Target, a bacterial polymerase nucleotidyl transferase domain-containing protein: MFIHEREALKDVIQALRGRLRGKIVSAHAFGSRVRGSHNEWSDFDLLVIVDGRTTALEKEVIGIIVEEEMKKGLSFAPVVKDIREFELEKRFHTPFYENIVKEGVPL

Starting binder, a 117-residue nanobody (VHH): EVQLVESGGGLVQPGGSLTLSCAASGFTFSDYYMAWYRQAPGKKRELVAFILDDGTPIYMDSVKGRFTISRDNAKNSVYLQMNSLRAEDTAVYYCAAKNPRSSRWSWGQGTLVTVSS

A model of the two together, with the target as the first chain:
Amino acid sequence: MFIHEREALKDVIQALRGRLRGKIVSAHAFGSRVRGSHNEWSDFDLLVIVDGRTTALEKEVIGIIVEEEMKKGLSFAPVVKDIREFELEKRFHTPFYENIVKEGVPL
Amino acid sequence: EVQLVESGGGLVQPGGSLTLSCAASGFTFSDYYMAWYRQAPGKKRELVAFILDDGTPIYMDSVKGRFTISRDNAKNSVYLQMNSLRAEDTAVYYCAAKNPRSSRWSWGQGTLVTVSS
Repeated sequence: MFIHEREALKDVIQALRGRLRGKIVSAHAFGSRVRGSHNEWSDFDLLVIVDGRTTALEKEVIGIIVEEEMKKGLSFAPVVKDIREFELEKRFHTPFYENIVKEGVPL
Repeated sequence: EVQLVESGGGLVQPGGSLTLSCAASGFTFSDYYMAWYRQAPGKKRELVAFILDDGTPIYMDSVKGRFTISRDNAKNSVYLQMNSLRAEDTAVYYCAAKNPRSSRWSWGQGTLVTVSS
């Protein structure tokens, strides 16, 4: 992952934190772009962990990321999870959790 | 299996209009967010318009006031009405579907729009 792309991802997370005060617990980049096995159609897969996920909060997170994609000309693929949901994935060692541990990049 | 089939592309004169359609199958359409992307020769793919499951649209600045995205959940379809077309709108247009609970996008095959006199 190039430095310019990492800076863009950090800017997206800063926009989320600025507009959604206290709701954003953590964020990670993962997937083929982080592995270097991507093609031109590959997105930056983004995990956004929130405290108190509702349908409304999820829409706000995704809407902000869509706005940032349009500004930056990068492709993002967000997934929003509640911290409690993610703790269950950790407890049960789901394939998703194991992939984040193996190759996820904290933002 | 998610399937997205675009139609409505073609050759149009500058200032003209086209309507793109995307027929979706293999998923619960009303739960998904939908989008139109485009890619011109030699350029990066760009997000043109995005529509939430409730019909709320988001547009890139260069198409605001000219393009309208809409969805019909009863017909499992998303549309892009393109008005006041310009040469720079020439591209392959792709329908895309996003499950808000997943990082995955699904893509159609694309439909070519050529704006030329």

The site spans a target helix carrying K59, I62, V66, E69 and M70, a strand from F76 to V79, and a loop around W41. The nanobody meets it with all three CDRs and part of its framework. Residues are numbered sequentially along each chain, not by an antibody scheme. Every structure and binding outcome here comes from computation rather than experiment. Each mutant is built on the best design so far, called the incumbent.

## Mutant 1: K98F

With K98F in CDR3, the mutant is predicted to bind tighter than the starting design. Phenylalanine still rests against target P78 but gives up the lysine's hydrogen bond to its backbone, which binder S103 now supplies. Binder I58 gains contact with target G63, and binder M60 with target M70, while binder R101 loses its packing against target R53 and its salt bridge to target E85. The benefit may come from this wider resettling as much as from the ring itself. K98F is carried forward.

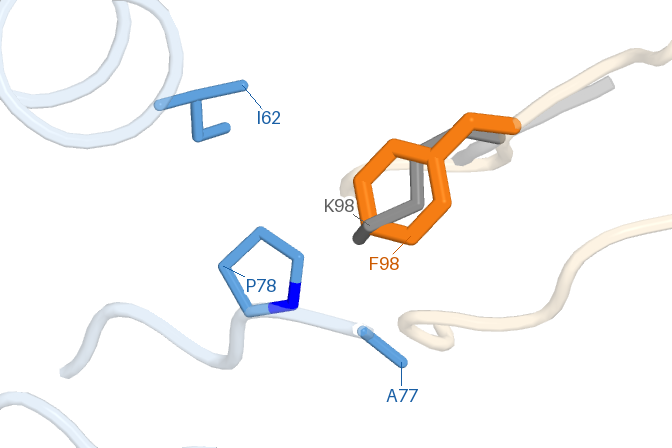
K98F beside target I62, A77 and P78, with the old side chain in gray, the new one in orange and target residues in blue. Throughout, dashed lines are the polar contacts of just the one model drawn; a bond that most other predictions lack is treated as absent in the text.

## Mutant 2: I58L

Due to I58L in CDR2, the modelled interaction is undermined. Isoleucine lies against G63, V66 and M70 of the target helix. Leucine keeps V66 and M70 but trades G63 for E67, so isoleucine's branching probably suits the surface near the glycine better. I58 stays.

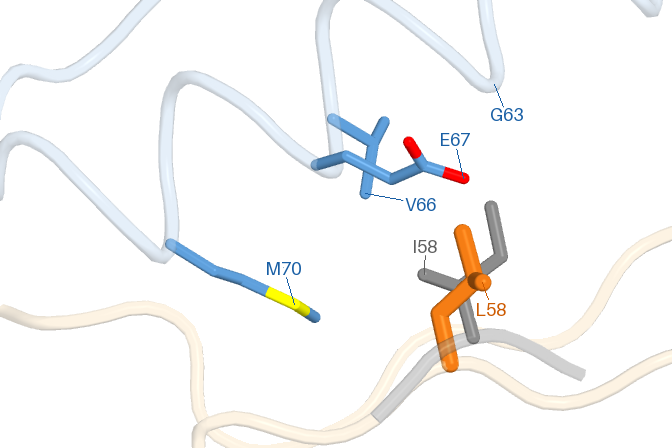
I58L with target G63, V66, E67 and M70.

## Mutant 3: S102T

Relative to the incumbent, S102T makes the nanobody an equivalent binder in the prediction. Neither side chain holds a steady target contact from this CDR3 position. A contact appears elsewhere, between binder W107 and target W41, with no evident benefit. The mutation is not kept.

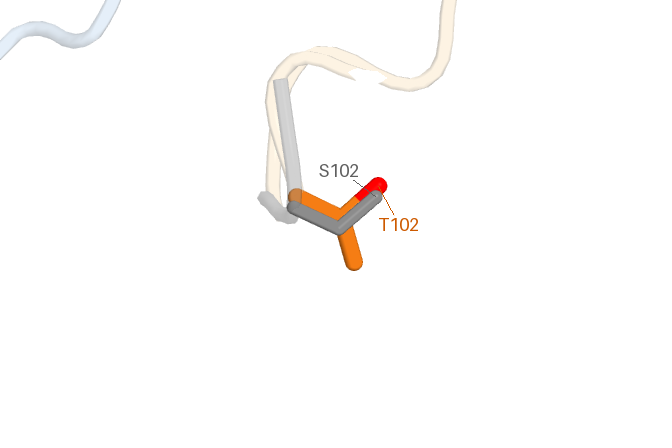
S102T, with no target residue near enough to be drawn.

## Mutant 4: W105L

The W105L mutant is predicted to bind far more weakly than the incumbent. In CDR3, W105 hydrogen-bonds to the backbone of target F76. Leucine is smaller and has no side-chain donor, which may account for the loss, but the mutant cannot be placed reliably on the target, so its contacts are unknown. W105 stays.

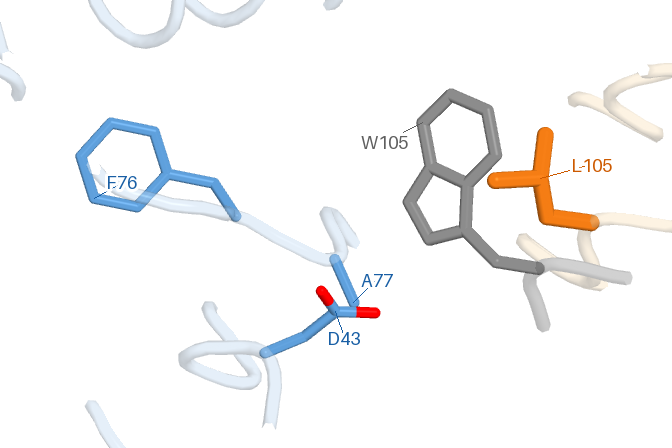
W105L with target D43, F76 and A77.

## Mutant 5: L52Y

Due to L52Y in CDR2, the computed interaction is reinforced. Leucine has no lasting contact with the target, whereas tyrosine lies against target K59 and hydrogen-bonds to the backbone of K59 and G63. Binder Y33 also gains contact with target K59, and binder L47 with target V66. The longer, hydroxyl-tipped side chain appears to turn an idle position into an anchor on the helix. The incumbent becomes K98F/L52Y.

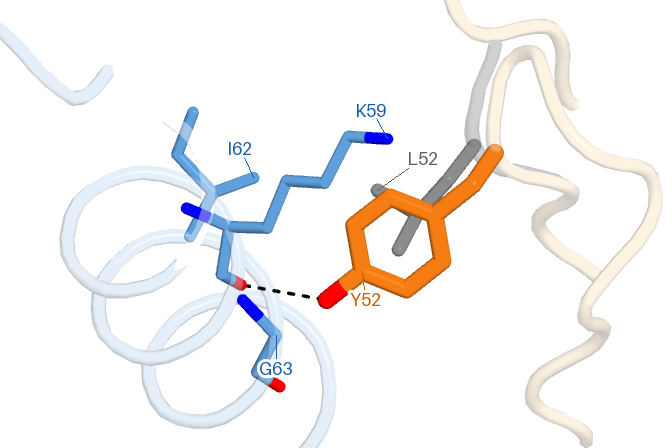
L52Y with target K59, I62 and G63.

## Mutant 6: S103M

Relative to the incumbent, S103M in CDR3 gives a poorer predicted binder. Serine hydrogen-bonds to the backbone of target P78 and touches V79. Methionine loses both and reaches target I62 and V80 instead. Binder F98 shifts from target P78 to I62, and binder R45 and Y94 stop packing against target W41, suggesting that the extra bulk unseats even distant parts of the interface. S103 stays.

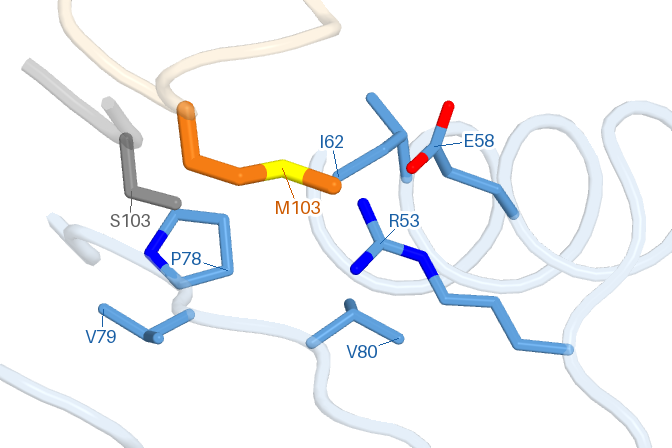
S103M with target R53, E58, I62, P78, V79 and V80.

## Mutant 7: S103I

The S103I mutant is expected to bind more weakly than the incumbent. Isoleucine keeps the contact with target V79 and adds target F30, but the hydrogen bond to target P78 is gone. New contacts of binder F50 with target I62 and binder P100 with target E58 apparently do not make up for it. The mutation is dropped.

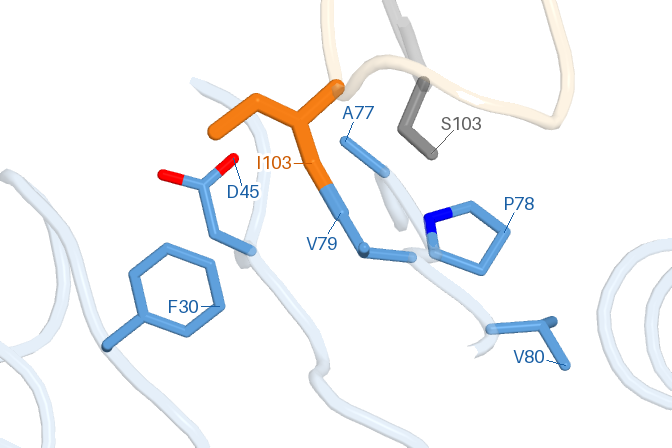
S103I with target F30, D45 and A77 through V80.

## Mutant 8: Y33D

Due to Y33D in CDR1, the predicted interaction is severely undermined. Y33 sits against target K59 and I62, and with aspartate no trustworthy arrangement of the complex emerges. An acid might seem a good partner for the lysine, but it probably cannot replace the ring's cover of these side chains' nonpolar surfaces. Y33 stays.

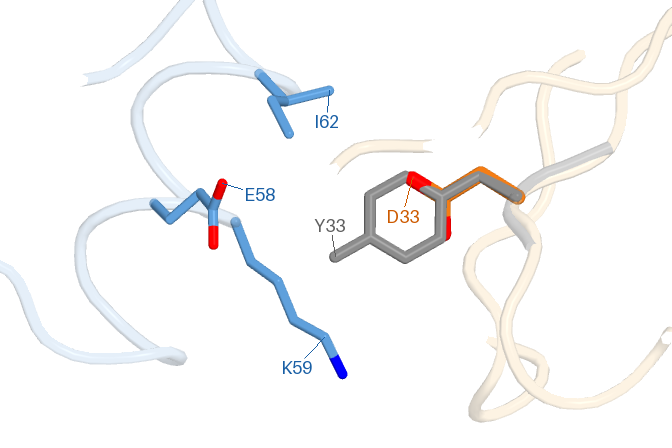
Y33D with target E58, K59 and I62.

## Mutant 9: Y33W

Relative to the incumbent, Y33W makes the nanobody a far poorer binder in the model. Its placement on the target is again uncertain, leaving no new contacts to inspect. Aromatic character alone seems insufficient: the space beside target K59 and I62 may fit tyrosine but not the larger indole. The incumbent is unchanged.

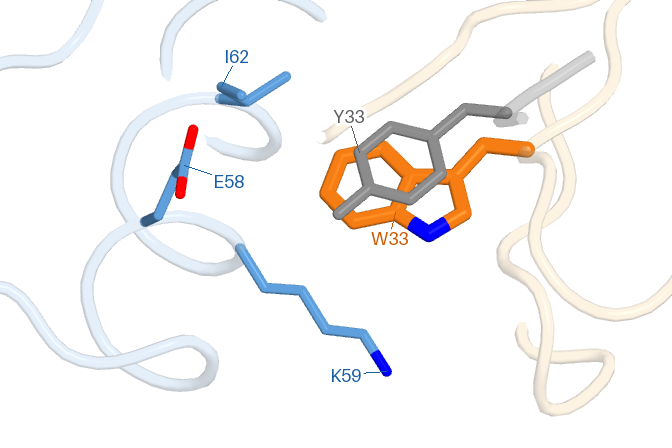
Y33W with target E58, K59 and I62.

## Mutant 10: I58Y

The I58Y mutant is predicted to bind much more weakly than the incumbent. Isoleucine fits against target G63, V66 and M70, while tyrosine yields no dependable bound structure. Together with I58L, this suggests a closely shaped spot that tolerates neither different branching nor a large ring well. I58 stays.

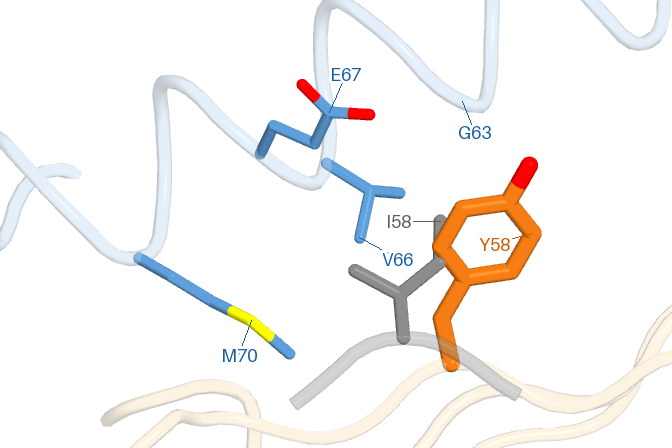
I58Y with target G63, V66, E67 and M70.

## Mutant 11: S103L

Due to S103L, the modelled interaction is greatly weakened. Leucine touches target P78 and V79 but cannot make serine's hydrogen bond. Binder W105 also loses its bond to the backbone of target F76, while binder F98 gains contact with target I62. Losing this further tie to the strand may explain why leucine fares worse than methionine or isoleucine. The mutation is dropped.

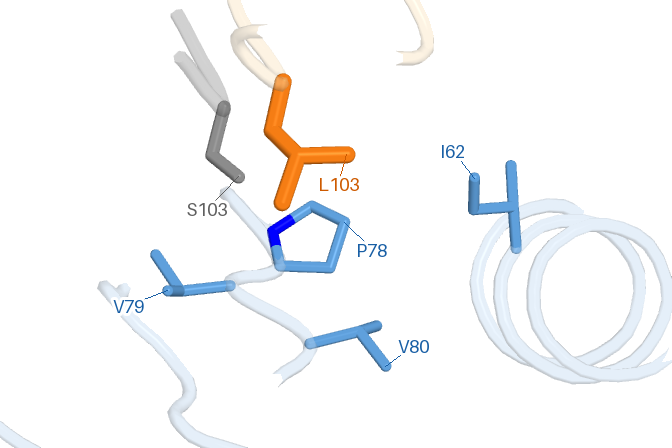
S103L with target I62, P78, V79 and V80.

## Mutant 12: Y59L

Relative to the incumbent, Y59L in CDR2 gives about the same predicted binding. Tyrosine and leucine each only graze target M70, so the ring seems to contribute little to the interface. The mutation is not kept.

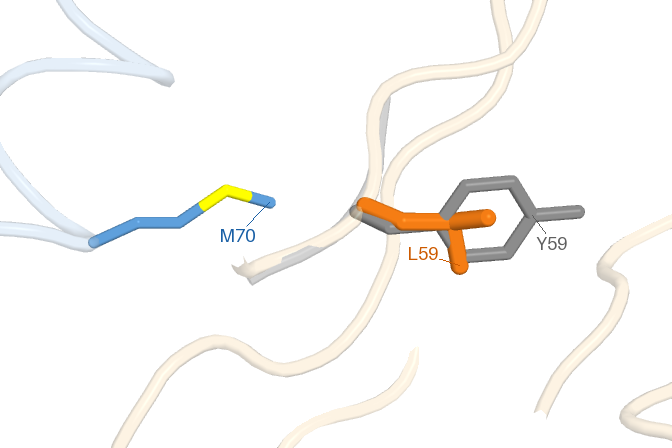
Y59L with target M70.

## Mutant 13: P100R

The P100R mutant is computed to bind more weakly than the incumbent. This CDR3 proline only brushes target E58, and arginine makes equally marginal contact with target R53, T55 and E58. The contacts do not explain the loss, though proline may help hold the loop's shape. P100 stays.

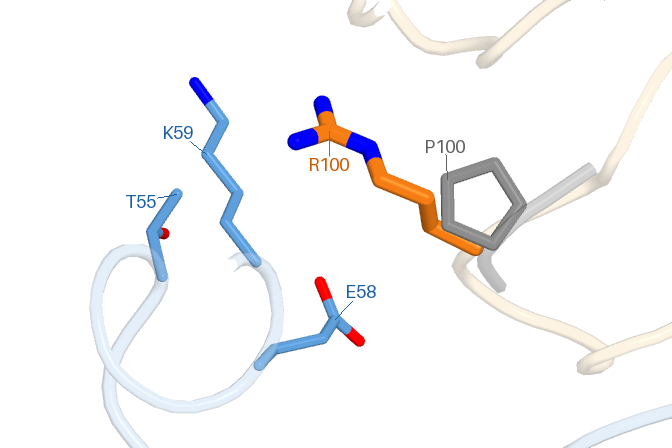
P100R with target T55, E58 and K59.

## Mutant 14: Y59F

With Y59F, the predicted interaction is essentially undisturbed. Removing the hydroxyl leaves the same glancing contact with target M70. As with Y59L, this fits a position at the edge of the interface, and the incumbent stands.

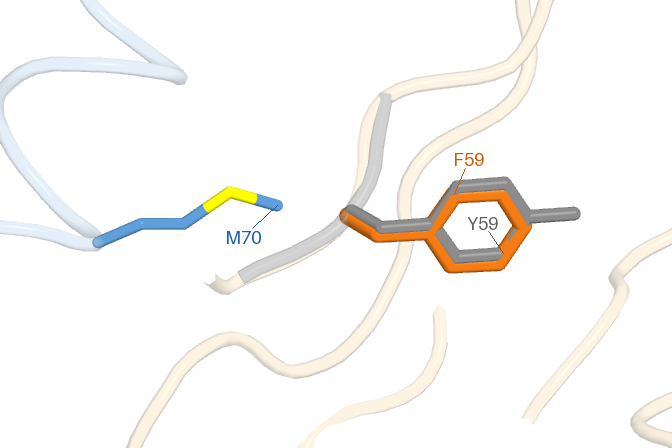
Y59F with target M70.

## Mutant 15: D54E

Relative to the incumbent, D54E in CDR2 makes an equivalent binder in the model. D54 forms a salt bridge with target K59 in the starting design but hardly reaches it in the incumbent. The longer glutamate keeps the charge and engages the lysine no more firmly. D54 stays.

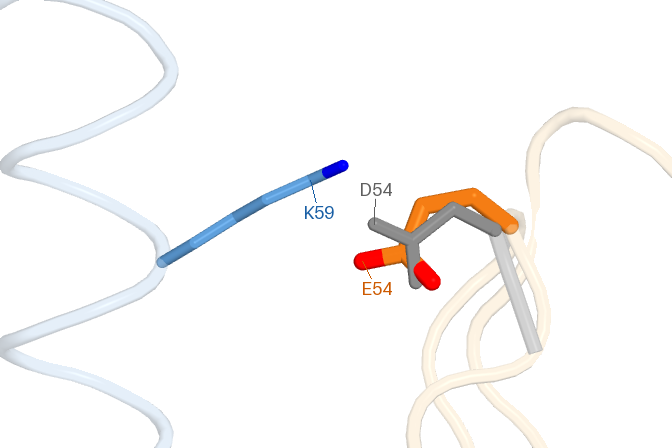
D54E with target K59.

## Mutant 16: D53Y

The D53Y mutant is predicted to bind far more weakly than the incumbent. In CDR2, D53 forms a salt bridge with target K59, whereas tyrosine finds no stable partner. Binder Y33 also loses contact with that lysine, although binder F50 gains target I62. The acid probably both pairs with the lysine's charge and holds it in place for neighbouring contacts. The mutation is dropped.

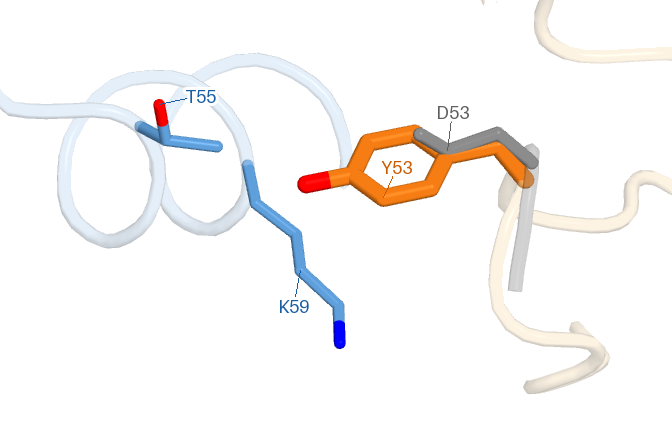
D53Y with target T55 and K59.

## Mutant 17: F98Y

Due to F98Y, the computed interaction is undermined. Tyrosine keeps the contact with target P78, adds target I62 and hydrogen-bonds to the P78 backbone, while the backbone of binder P100 bonds to target R53. However, binder S103 and W105 lose their hydrogen bonds to target P78 and F76. The added hydroxyl seems to compete with serine and disturb a better arrangement along the strand. F98 stays.

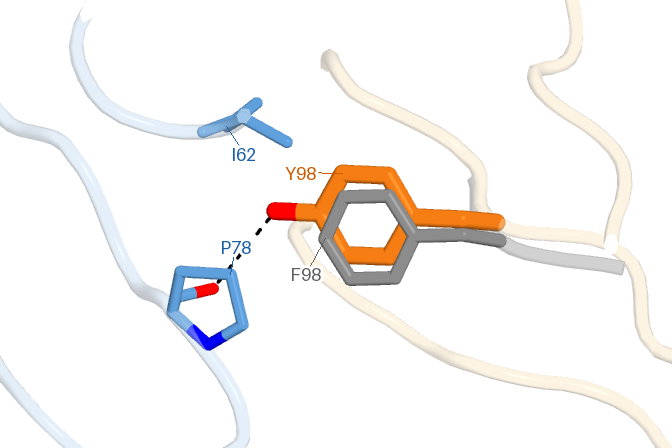
F98Y with target I62 and P78.

## Mutant 18: W105L on K98F/L52Y

Relative to the incumbent, which now includes L52Y, W105L gives a poorer predicted binder. Tryptophan hydrogen-bonds to the backbone of target F76 and leans on A77. Leucine does neither and merely skims target D43. The penalty is milder than in mutant 4, perhaps because Y52 helps hold the nanobody in place. W105 stays.

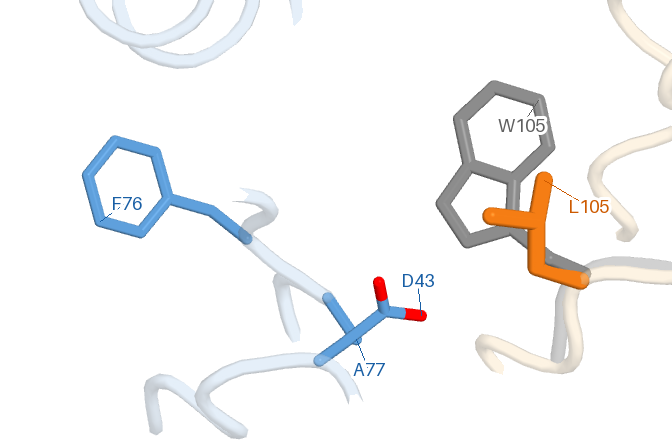
W105L in the K98F/L52Y background, with target D43, F76 and A77.

## The final design

The best design is K98F/L52Y. It is predicted to bind far better than the starting nanobody, and its interface is modelled with confidence.

Final sequence: EVQLVESGGGLVQPGGSLTLSCAASGFTFSDYYMAWYRQAPGKKRELVAFIYDDGTPIYMDSVKGRFTISRDNAKNSVYLQMNSLRAEDTAVYYCAAFNPRSSRWSWGQGTLVTVSS

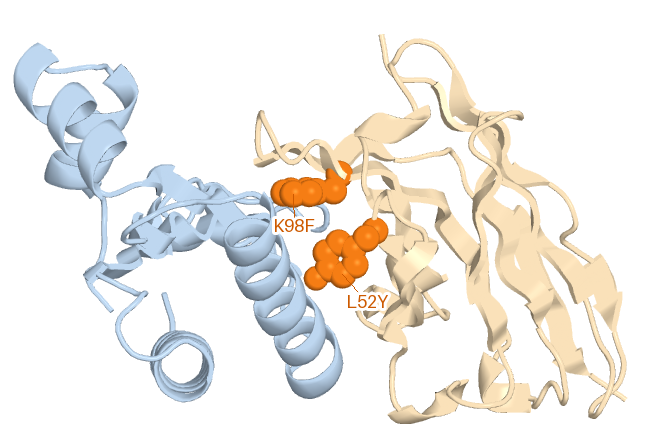
The whole final complex, with the target in pale blue, the binder in pale orange and the changed side chains, Y52 and F98, as orange spheres.

## What this target wants

At the target helix, the predictions favor surrounding K59 with an acid at binder position 53 and tyrosines at 33 and 52, with Y52 also bonding to the helix backbone. Isoleucine at binder position 58 suits target G63, V66 and M70. Binder L47, F50 and M60 add nonpolar contacts nearby, Y37 bonds to target E69, and R45, Y94 and W107 meet target W41, though none of these is tested by mutation.

At the target strand, the predictions favor phenylalanine at binder position 98, a small hydrogen-bonding serine at 103 and tryptophan at 105, which together cover target A77 to V79 and bond to the backbone of F76 and P78.

The changes they disfavor in the binder are larger hydrophobic residues at 103, tyrosine at 98 or 53, aspartate or tryptophan at 33, leucine or tyrosine at 58, leucine at 105 and arginine at 100. The substitutions tried at 54, 59 and 102 make little difference. Above all, added contacts are not predicted to pay when they cost the serine and tryptophan hydrogen bonds to the strand or the salt bridge from binder D53 to target K59.